How does a small helical protein hold on to a surface made mostly of loops? This site on arsenate reductase from Methanomicrobiales mixes greasy side chains with acidic ones and exposed backbone, so a binder must cover the nonpolar parts without leaving polar groups stranded. Every structure and binding effect here comes from computation, and none from measurement.

The target sequence is MKQKVLFIGTNNAARTQMAEGYLRARYGDRYEACSAGIAPTALDPLAARMMGEIGVDISKQRAKDLALFDGKEMDYVVVLCAGGVCPMFPWAKETIHVDFPDPGRATGTPDKVMAAYRRSRDAVTAWLDGRFGVK

The starting binder, 72 residues long, is NKEIKRRYLKSVVFLYRVVKKMLEKLGPDDQKELLEIFEEFLERAKKVTNRDEFVEAYLEFMRRLRELEERR

The two are predicted to dock like this:
């Protein structure tokens, strides 16, 4: 039986979507991945592009309101804290707080923005490998 | 506008459910404090005019909830 993992952020646009897609693609035999935001926007196409570079297709994923997960028990809840504030989700067996680089704050040339998205992707995926990839 | 009000209402209902779940674990003085924190959030949320203001209110509410939980 797969363990349920919910990634919570603010926008549910980039970092949490990359986390959902990567966990599903690499460890979906053990984990059921989902993600949500407290004020969802839309899947960030640059995040989707960056995941495509490593062979993970997240194009069908959607930004979702955290309210959709009302009362849904999770084995792990991974919270991306915003400015040091970590949203609470009380239906979790274990809550983990993380701080990944926010690629949406990047400015500059297109190449510099894409580099920020890659750094964010690499931070997310490395963390997931370390946390959920070890037996 | 209508989309902001719709998003606010769904989030408020969800946050009420979070409060109900936390109340199950609290003694009377902490229950009173939690309900006061929630009421202050509701008053602030009524005044928001855009998404950023709502996010700020939401996160401030969550910060106060966590402080209450950690004090115990």

The binder's first and third helices face the target. Each step makes several swaps in the template, meaning the best design so far.

Do Phe14Asn, Arg63Lys and Glu69Tyr hurt binding? Yes, predicted binding falls sharply. In the template, Phe14 on the first helix lies against the target's Leu66, Ala67, Asp70, Phe89 and Trp91. On the third helix, Arg63 meets the target's Val85 and Glu69 grazes its Met88. The variant has no reliable pose, but a small polar asparagine seems a poor substitute for a ring in that largely greasy patch.

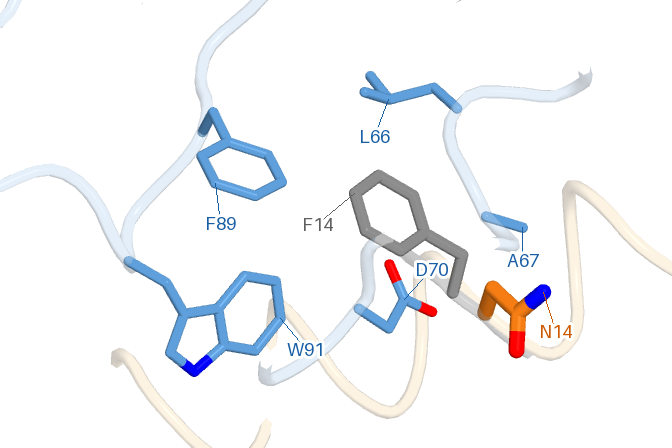
Phe14Asn beside the target's Leu66, Phe89 and Trp91, with the old side chain gray, the new one orange and target residues blue. Throughout, dashed lines are the polar contacts of just the one model drawn; the text counts only contacts that most of the models share.

Suppose a variant with Arg51Lys, Val55Ala and Leu59Ile binds about as well as the template: true or false? False; it is predicted to bind worse. Binder Arg51 hydrogen-bonds to the target's Asn11 and the backbone of its Ala39, whereas lysine only brushes target Pro40. Alanine at 55 gives up the target's Thr10, while isoleucine at 59 keeps its Ile38 and Val85. Binder Arg63 also leaves Val85. The lost hydrogen bonds and thinner packing probably share the blame.

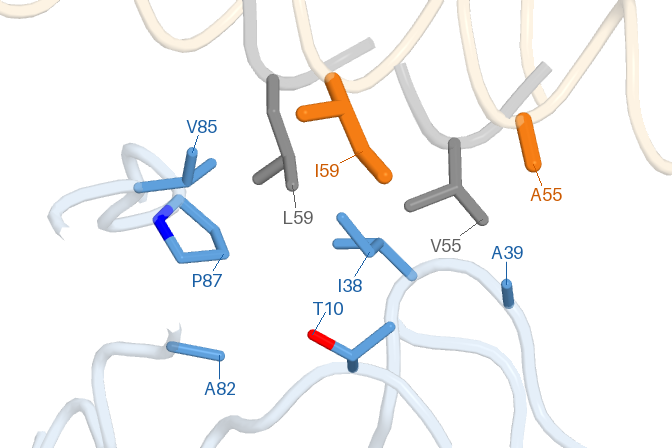
Leu59Ile and Val55Ala with the target's Thr10, Ile38, Ala39 and Val85.

Are Val18Lys, Arg51Tyr, Phe54Met and Arg66Glu likely to gain or lose affinity? They are likely to lose a great deal, and no dependable pose emerges. Lysine brings a charge to where Val18 rests on the target's Pro90 and Trp91, and tyrosine cannot reproduce Arg51's set of hydrogen-bond donors. Either could matter; binder Phe54 and Arg66 have only glancing contacts to lose.

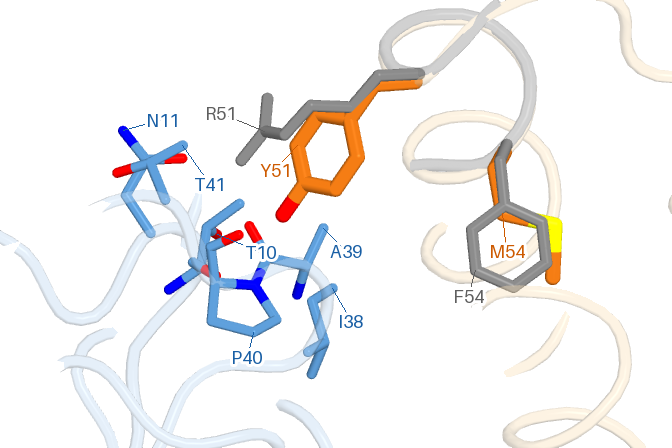
Arg51Tyr and Phe54Met, laid onto the template's pose, near the target's Asn11, Ile38 and Ala39.

Should Lys10Leu, Ser11Asp, Arg17Glu and Tyr58Glu be carried forward? No; they seem to undermine predicted binding severely, leaving the placement uncertain. Binder Arg17 forms a salt bridge with the target's Asp70, and Ser11 sits near its Asp65, so acids at these positions may be repelled. Glutamate at 58 also removes a ring from the target's Ile38. Binder Lys10 only skims target Ala67.

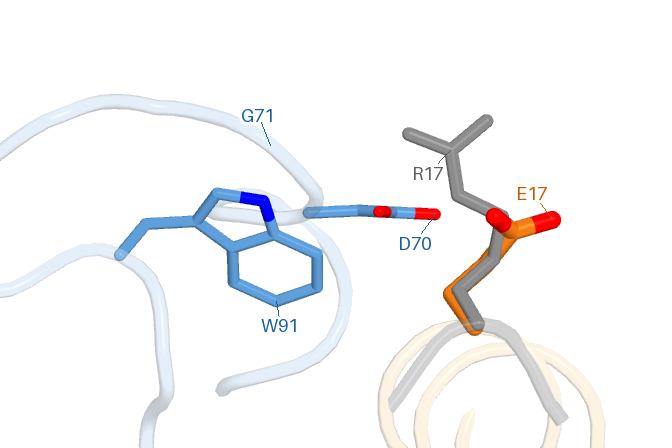
Arg17Glu, laid onto the template's pose, with the target's Asp70, Gly71 and Trp91.

What happens to affinity with Lys10Arg, Lys21His, Glu39Arg and Met62Gln? The variant gains predicted affinity and becomes the template. Arg10 forms a salt bridge with the target's Asp65. Gln62 keeps methionine's packing against the target's Pro87 and Met88, and its amide adds a hydrogen bond to the Met88 backbone. His21 still rests on target Pro90, and position 39, on the second helix, makes no lasting contact. The new polar links plausibly explain the gain, though neither is tested alone.

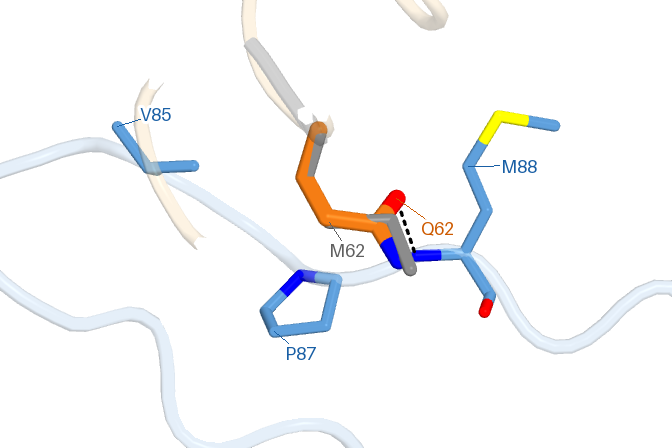
Met62Gln with the target's Val85, Pro87 and Met88.

Consider Phe14Pro and Arg17Lys: do they raise, lower or preserve binding? They lower predicted binding greatly, and the binder finds no settled pose. Proline removes the ring that meets the target's Leu66, Phe89 and Trp91, and tends to break a helix. Lysine keeps the charge that pairs with target Asp70, so it looks the milder change.

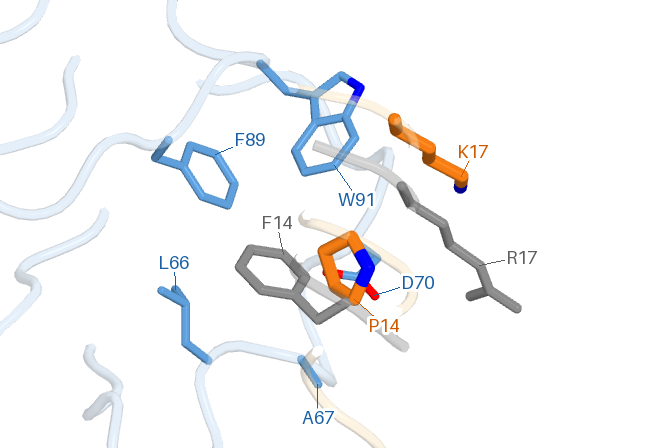
Phe14Pro and Arg17Lys with the target's Leu66, Asp70, Phe89 and Trp91.

Do Phe14Glu, Arg51Lys and Leu59Val weaken binding? Yes, the predicted loss is large, with no trustworthy pose. Glutamate would bring an acid into a greasy patch beside the target's Asp70. Lysine at 51 has already failed to keep arginine's hydrogen bonds, and valine has less reach toward the target's Ile38 and Val85. Both contacting helices may suffer at once.

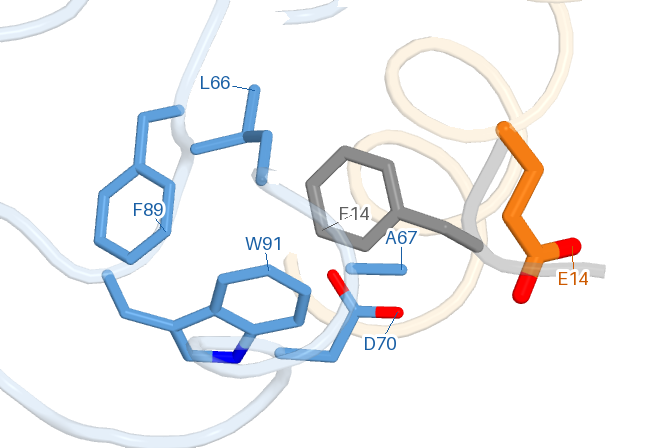
Phe14Glu with the target's Leu66, Asp70, Phe89 and Trp91.

True or false: Gln62Glu and Leu65Pro leave binding about the same? False; the variant is expected to bind worse. Glu62 retains the packing and the backbone hydrogen bond, but Pro65 loses leucine's contact with the target's Met88. Elsewhere, binder Val18 leaves target Trp91, while Arg51 picks up target Thr41. A proline straining the third helix is a reasonable suspect, though the new charge may also cost something.

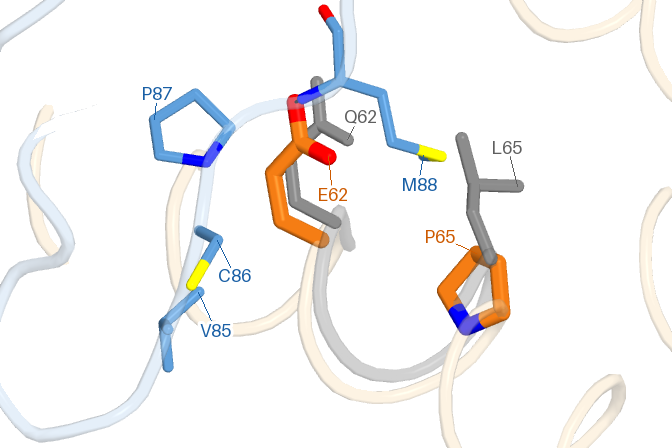
Gln62Glu and Leu65Pro along the target's Val85, Cys86, Pro87 and Met88.

Is affinity likely to rise or fall with Phe14Leu, Gln62Leu, Leu65Ala and Arg66Lys? It is likely to fall steeply, and the pose becomes unreliable. Leucine at 62 cannot hydrogen-bond to the backbone of the target's Met88, and alanine at 65 offers that residue less to lean on. Position 14 also loses its ring, while binder Arg66 has little contact to lose. This step cannot separate the effects.

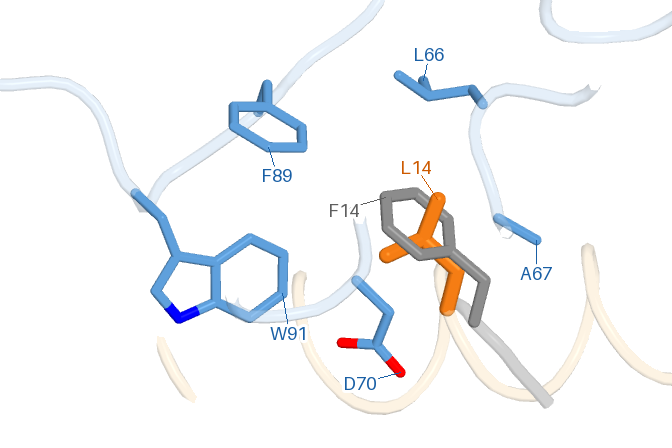
Phe14Leu with the target's Leu66, Ala67, Phe89 and Trp91.

Do Phe14Leu and Arg63Gln deserve a place in the design? They are optional; predicted binding seems unaffected, and the template stays. Leu14 misses the target's Phe89 but keeps its Leu66, Ala67, Asp70 and Trp91, and Gln63 still meets its Val85. Binder Arg17 gains contact with Trp91 as Val18 loses it. Position 14 apparently accepts another sizeable hydrophobic residue, so the previous loss probably involves the other swaps.

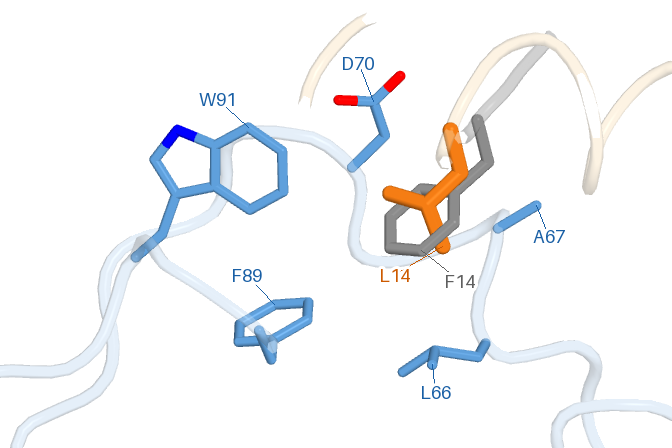
Phe14Leu against the target's Leu66, Ala67, Asp70 and Trp91.

Does a variant with Met22Phe, Val55Ile and Gln62Glu gain or lose affinity? It loses predicted affinity. Phe22 still touches the target's Met88, Ile55 adds its Ala39 to Thr10, and Glu62 keeps glutamine's contacts. The one contact lost is between binder Leu59 and target Ile38, which hardly explains the result. Both variants with Glu62 fare worse, hinting that a charge is unwelcome here.

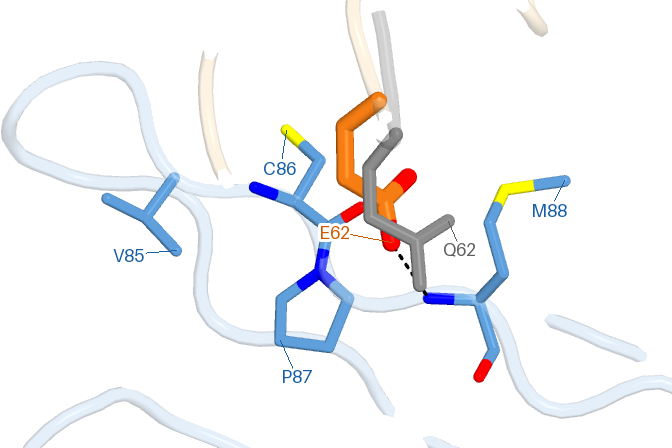
Gln62Glu with the target's Val85, Pro87 and Met88.

Now take Ser11Met, Leu59Phe and Arg66Met: is binding raised, lowered or preserved? It is predicted to rise, and this variant becomes the template. Where serine scarcely reaches the target, Met11 lies against its Ile38 and Leu66. Phe59 adds the target's Ala82 and Pro87 to Ile38 and Val85, and Met66 settles on Val85. Binder Tyr58 also reaches Pro87, although Gln62 loses its packing on target Met88. Together the swaps seem to cover more nonpolar surface.

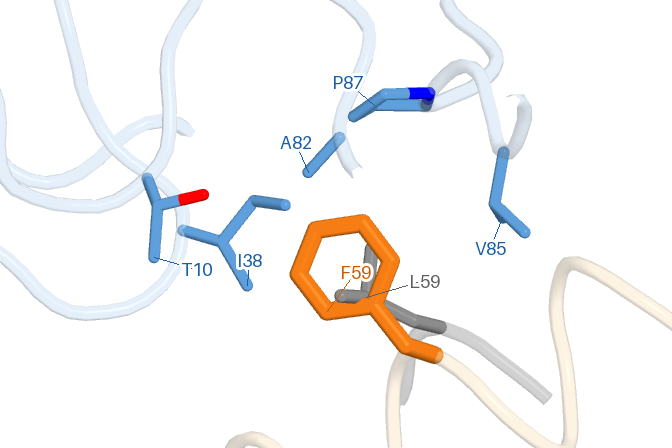
Leu59Phe among the target's Ile38, Ala82, Val85 and Pro87.

Do Leu15Ala and Leu34Val hurt binding? No, they are predicted to help, and both join the template. Neither position, on the first and second helices respectively, holds a steady contact before or after. Binder Met11 gains the target's Ala67 and Arg17 its Trp91, while Arg10 loses Ala67 and Tyr58 loses target Pro87. Smaller side chains may let the helices settle differently, but the contacts give no clear explanation.

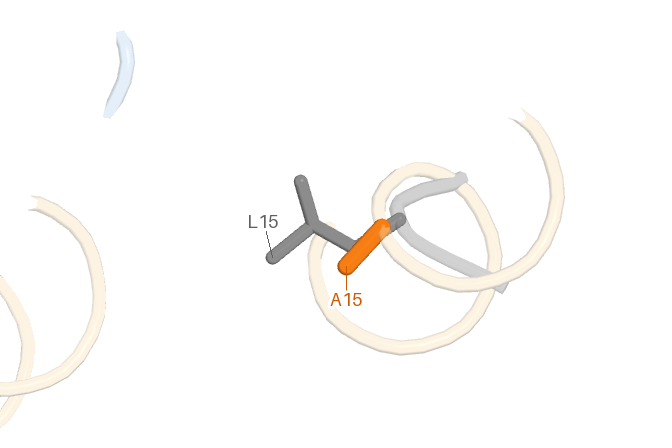
Leu15Ala, with no target residue close enough to be drawn.

A variant with Phe14Asn, Val18Tyr and Tyr58Val matches the template in binding: true or false? False; it is predicted to bind far worse, with no convincing pose. Asparagine again replaces the ring at 14. Tyrosine may crowd the space where Val18 meets the target's Met88 and Pro90, and valine at 58 may fall short of its Ile38.

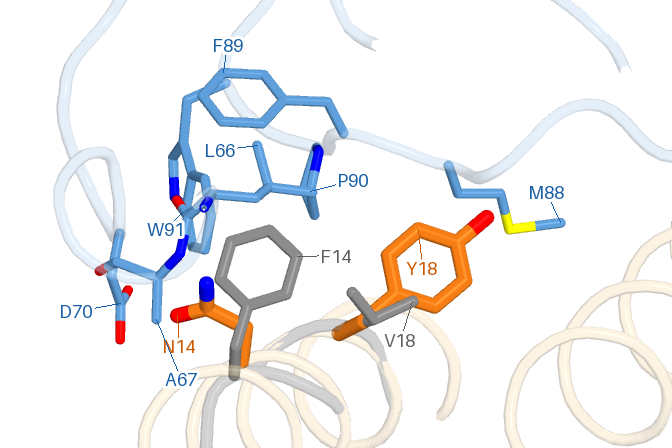
Phe14Asn and Val18Tyr, laid onto the template's pose, near the target's Leu66, Met88, Pro90 and Trp91.

Which way is affinity likely to move with Arg17Gln, His21Met and Arg63Ile? It is likely to drop a long way. Gln17 keeps the target's Trp91 but loses Asp70 and its salt bridge. Met21 and Ile63 preserve their contacts with the target's Pro90 and Val85. Elsewhere, binder Phe59 leaves target Pro87, and Met66 leaves target Val85 and Cys86. The missing charge pair is the clearest suspect, though the third helix loosens too.

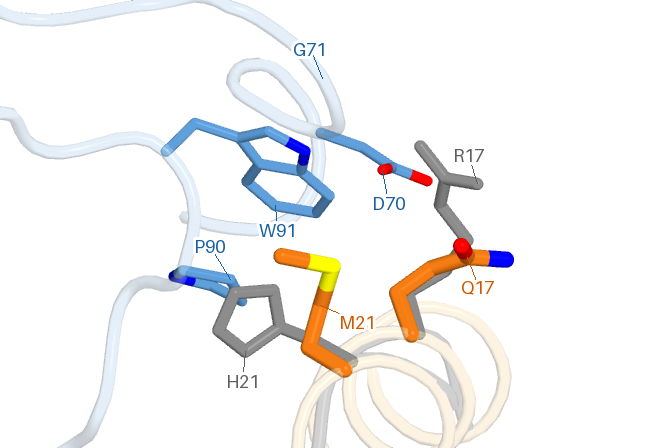
Arg17Gln and His21Met with the target's Asp70, Pro90 and Trp91.

Should Arg51Lys, Tyr58Asn and Phe59Ile be adopted? No; they seem to damage predicted binding badly. Lys51 again loses the hydrogen bonds to the target's Asn11 and Ala39, and Asn58 only grazes its Ile38. Ile59 meets the target's Ile38 and Val85 but gives up Ala82 and Pro87. Neighbouring contacts shift too, with binder Met11 leaving target Leu66. The third helix probably loses polar anchoring and aromatic coverage together.

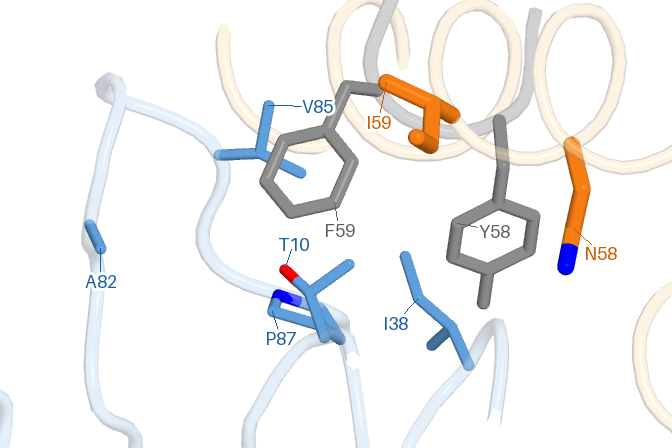
Phe59Ile and Tyr58Asn with the target's Ile38, Ala82, Val85 and Pro87.

Do Phe14Asn and His21Asn gain or lose affinity relative to the template? They lose much of the predicted affinity, and no firm pose remains. Small amides replace the rings that cover the target's Leu66, Phe89 and Trp91 and its Pro90. Every variant with Asn14 fares badly, which points to that swap, although it never appears alone.

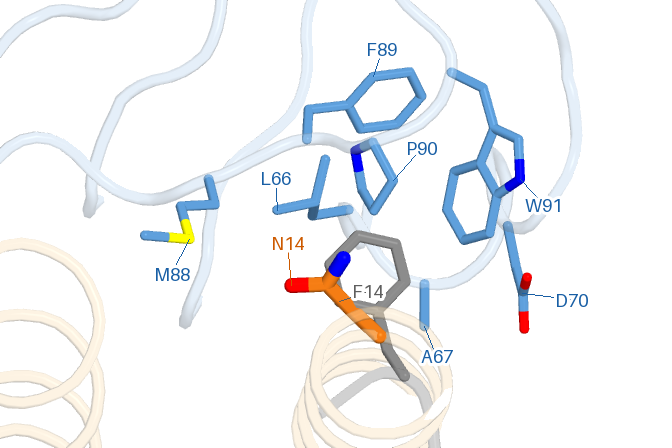
Phe14Asn, laid onto the template's pose, with the target's Leu66, Phe89 and Trp91.

The best design is therefore the template that carries Lys10Arg, Ser11Met, Leu15Ala, Lys21His, Leu34Val, Glu39Arg, Leu59Phe, Met62Gln and Arg66Met. It is predicted to bind far better than the start, with a confidently modelled interface.

Its sequence is NKEIKRRYLRMVVFAYRVVKHMLEKLGPDDQKEVLEIFREFLERAKKVTNRDEFVEAYFEFQRRLMELEERR

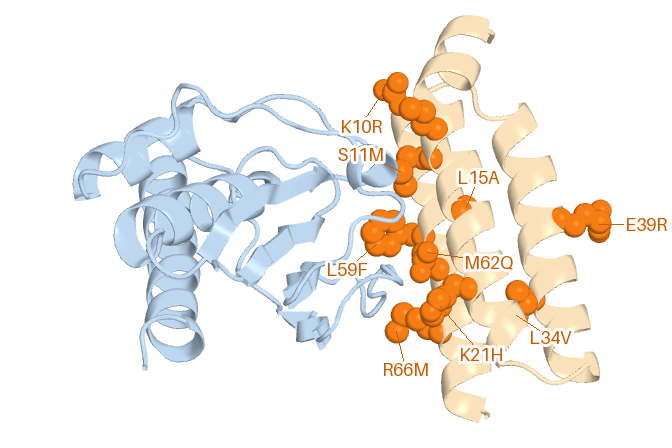
The whole final complex, with the target pale blue, the binder pale orange and side chains that differ from the start as orange spheres.

What, then, does this target want? On the binder's first helix, the predictions favor a sizeable hydrophobic residue at 14, phenylalanine or leucine, against the target's Leu66 and Trp91. They also favor methionine at 11 reaching its Ile38, compact valine at 18 by its Pro90, and arginine at 17 paired with its Asp70.

On the third helix, they favor arginine at 51 for hydrogen bonds to the target's Asn11 and Ala39, aromatic rings at 58 and 59, and neutral glutamine at 62 for the backbone of its Met88. Nonpolar residues at 65 and 66 help cover the target's loop from Val85 to Met88.

They disfavor polar residues at 14, loss of the positive charge at 17, lysine at 51, acids facing the target's aspartates and prolines within the contacting helices. Because the swaps come in groups, each of these preferences remains an inference.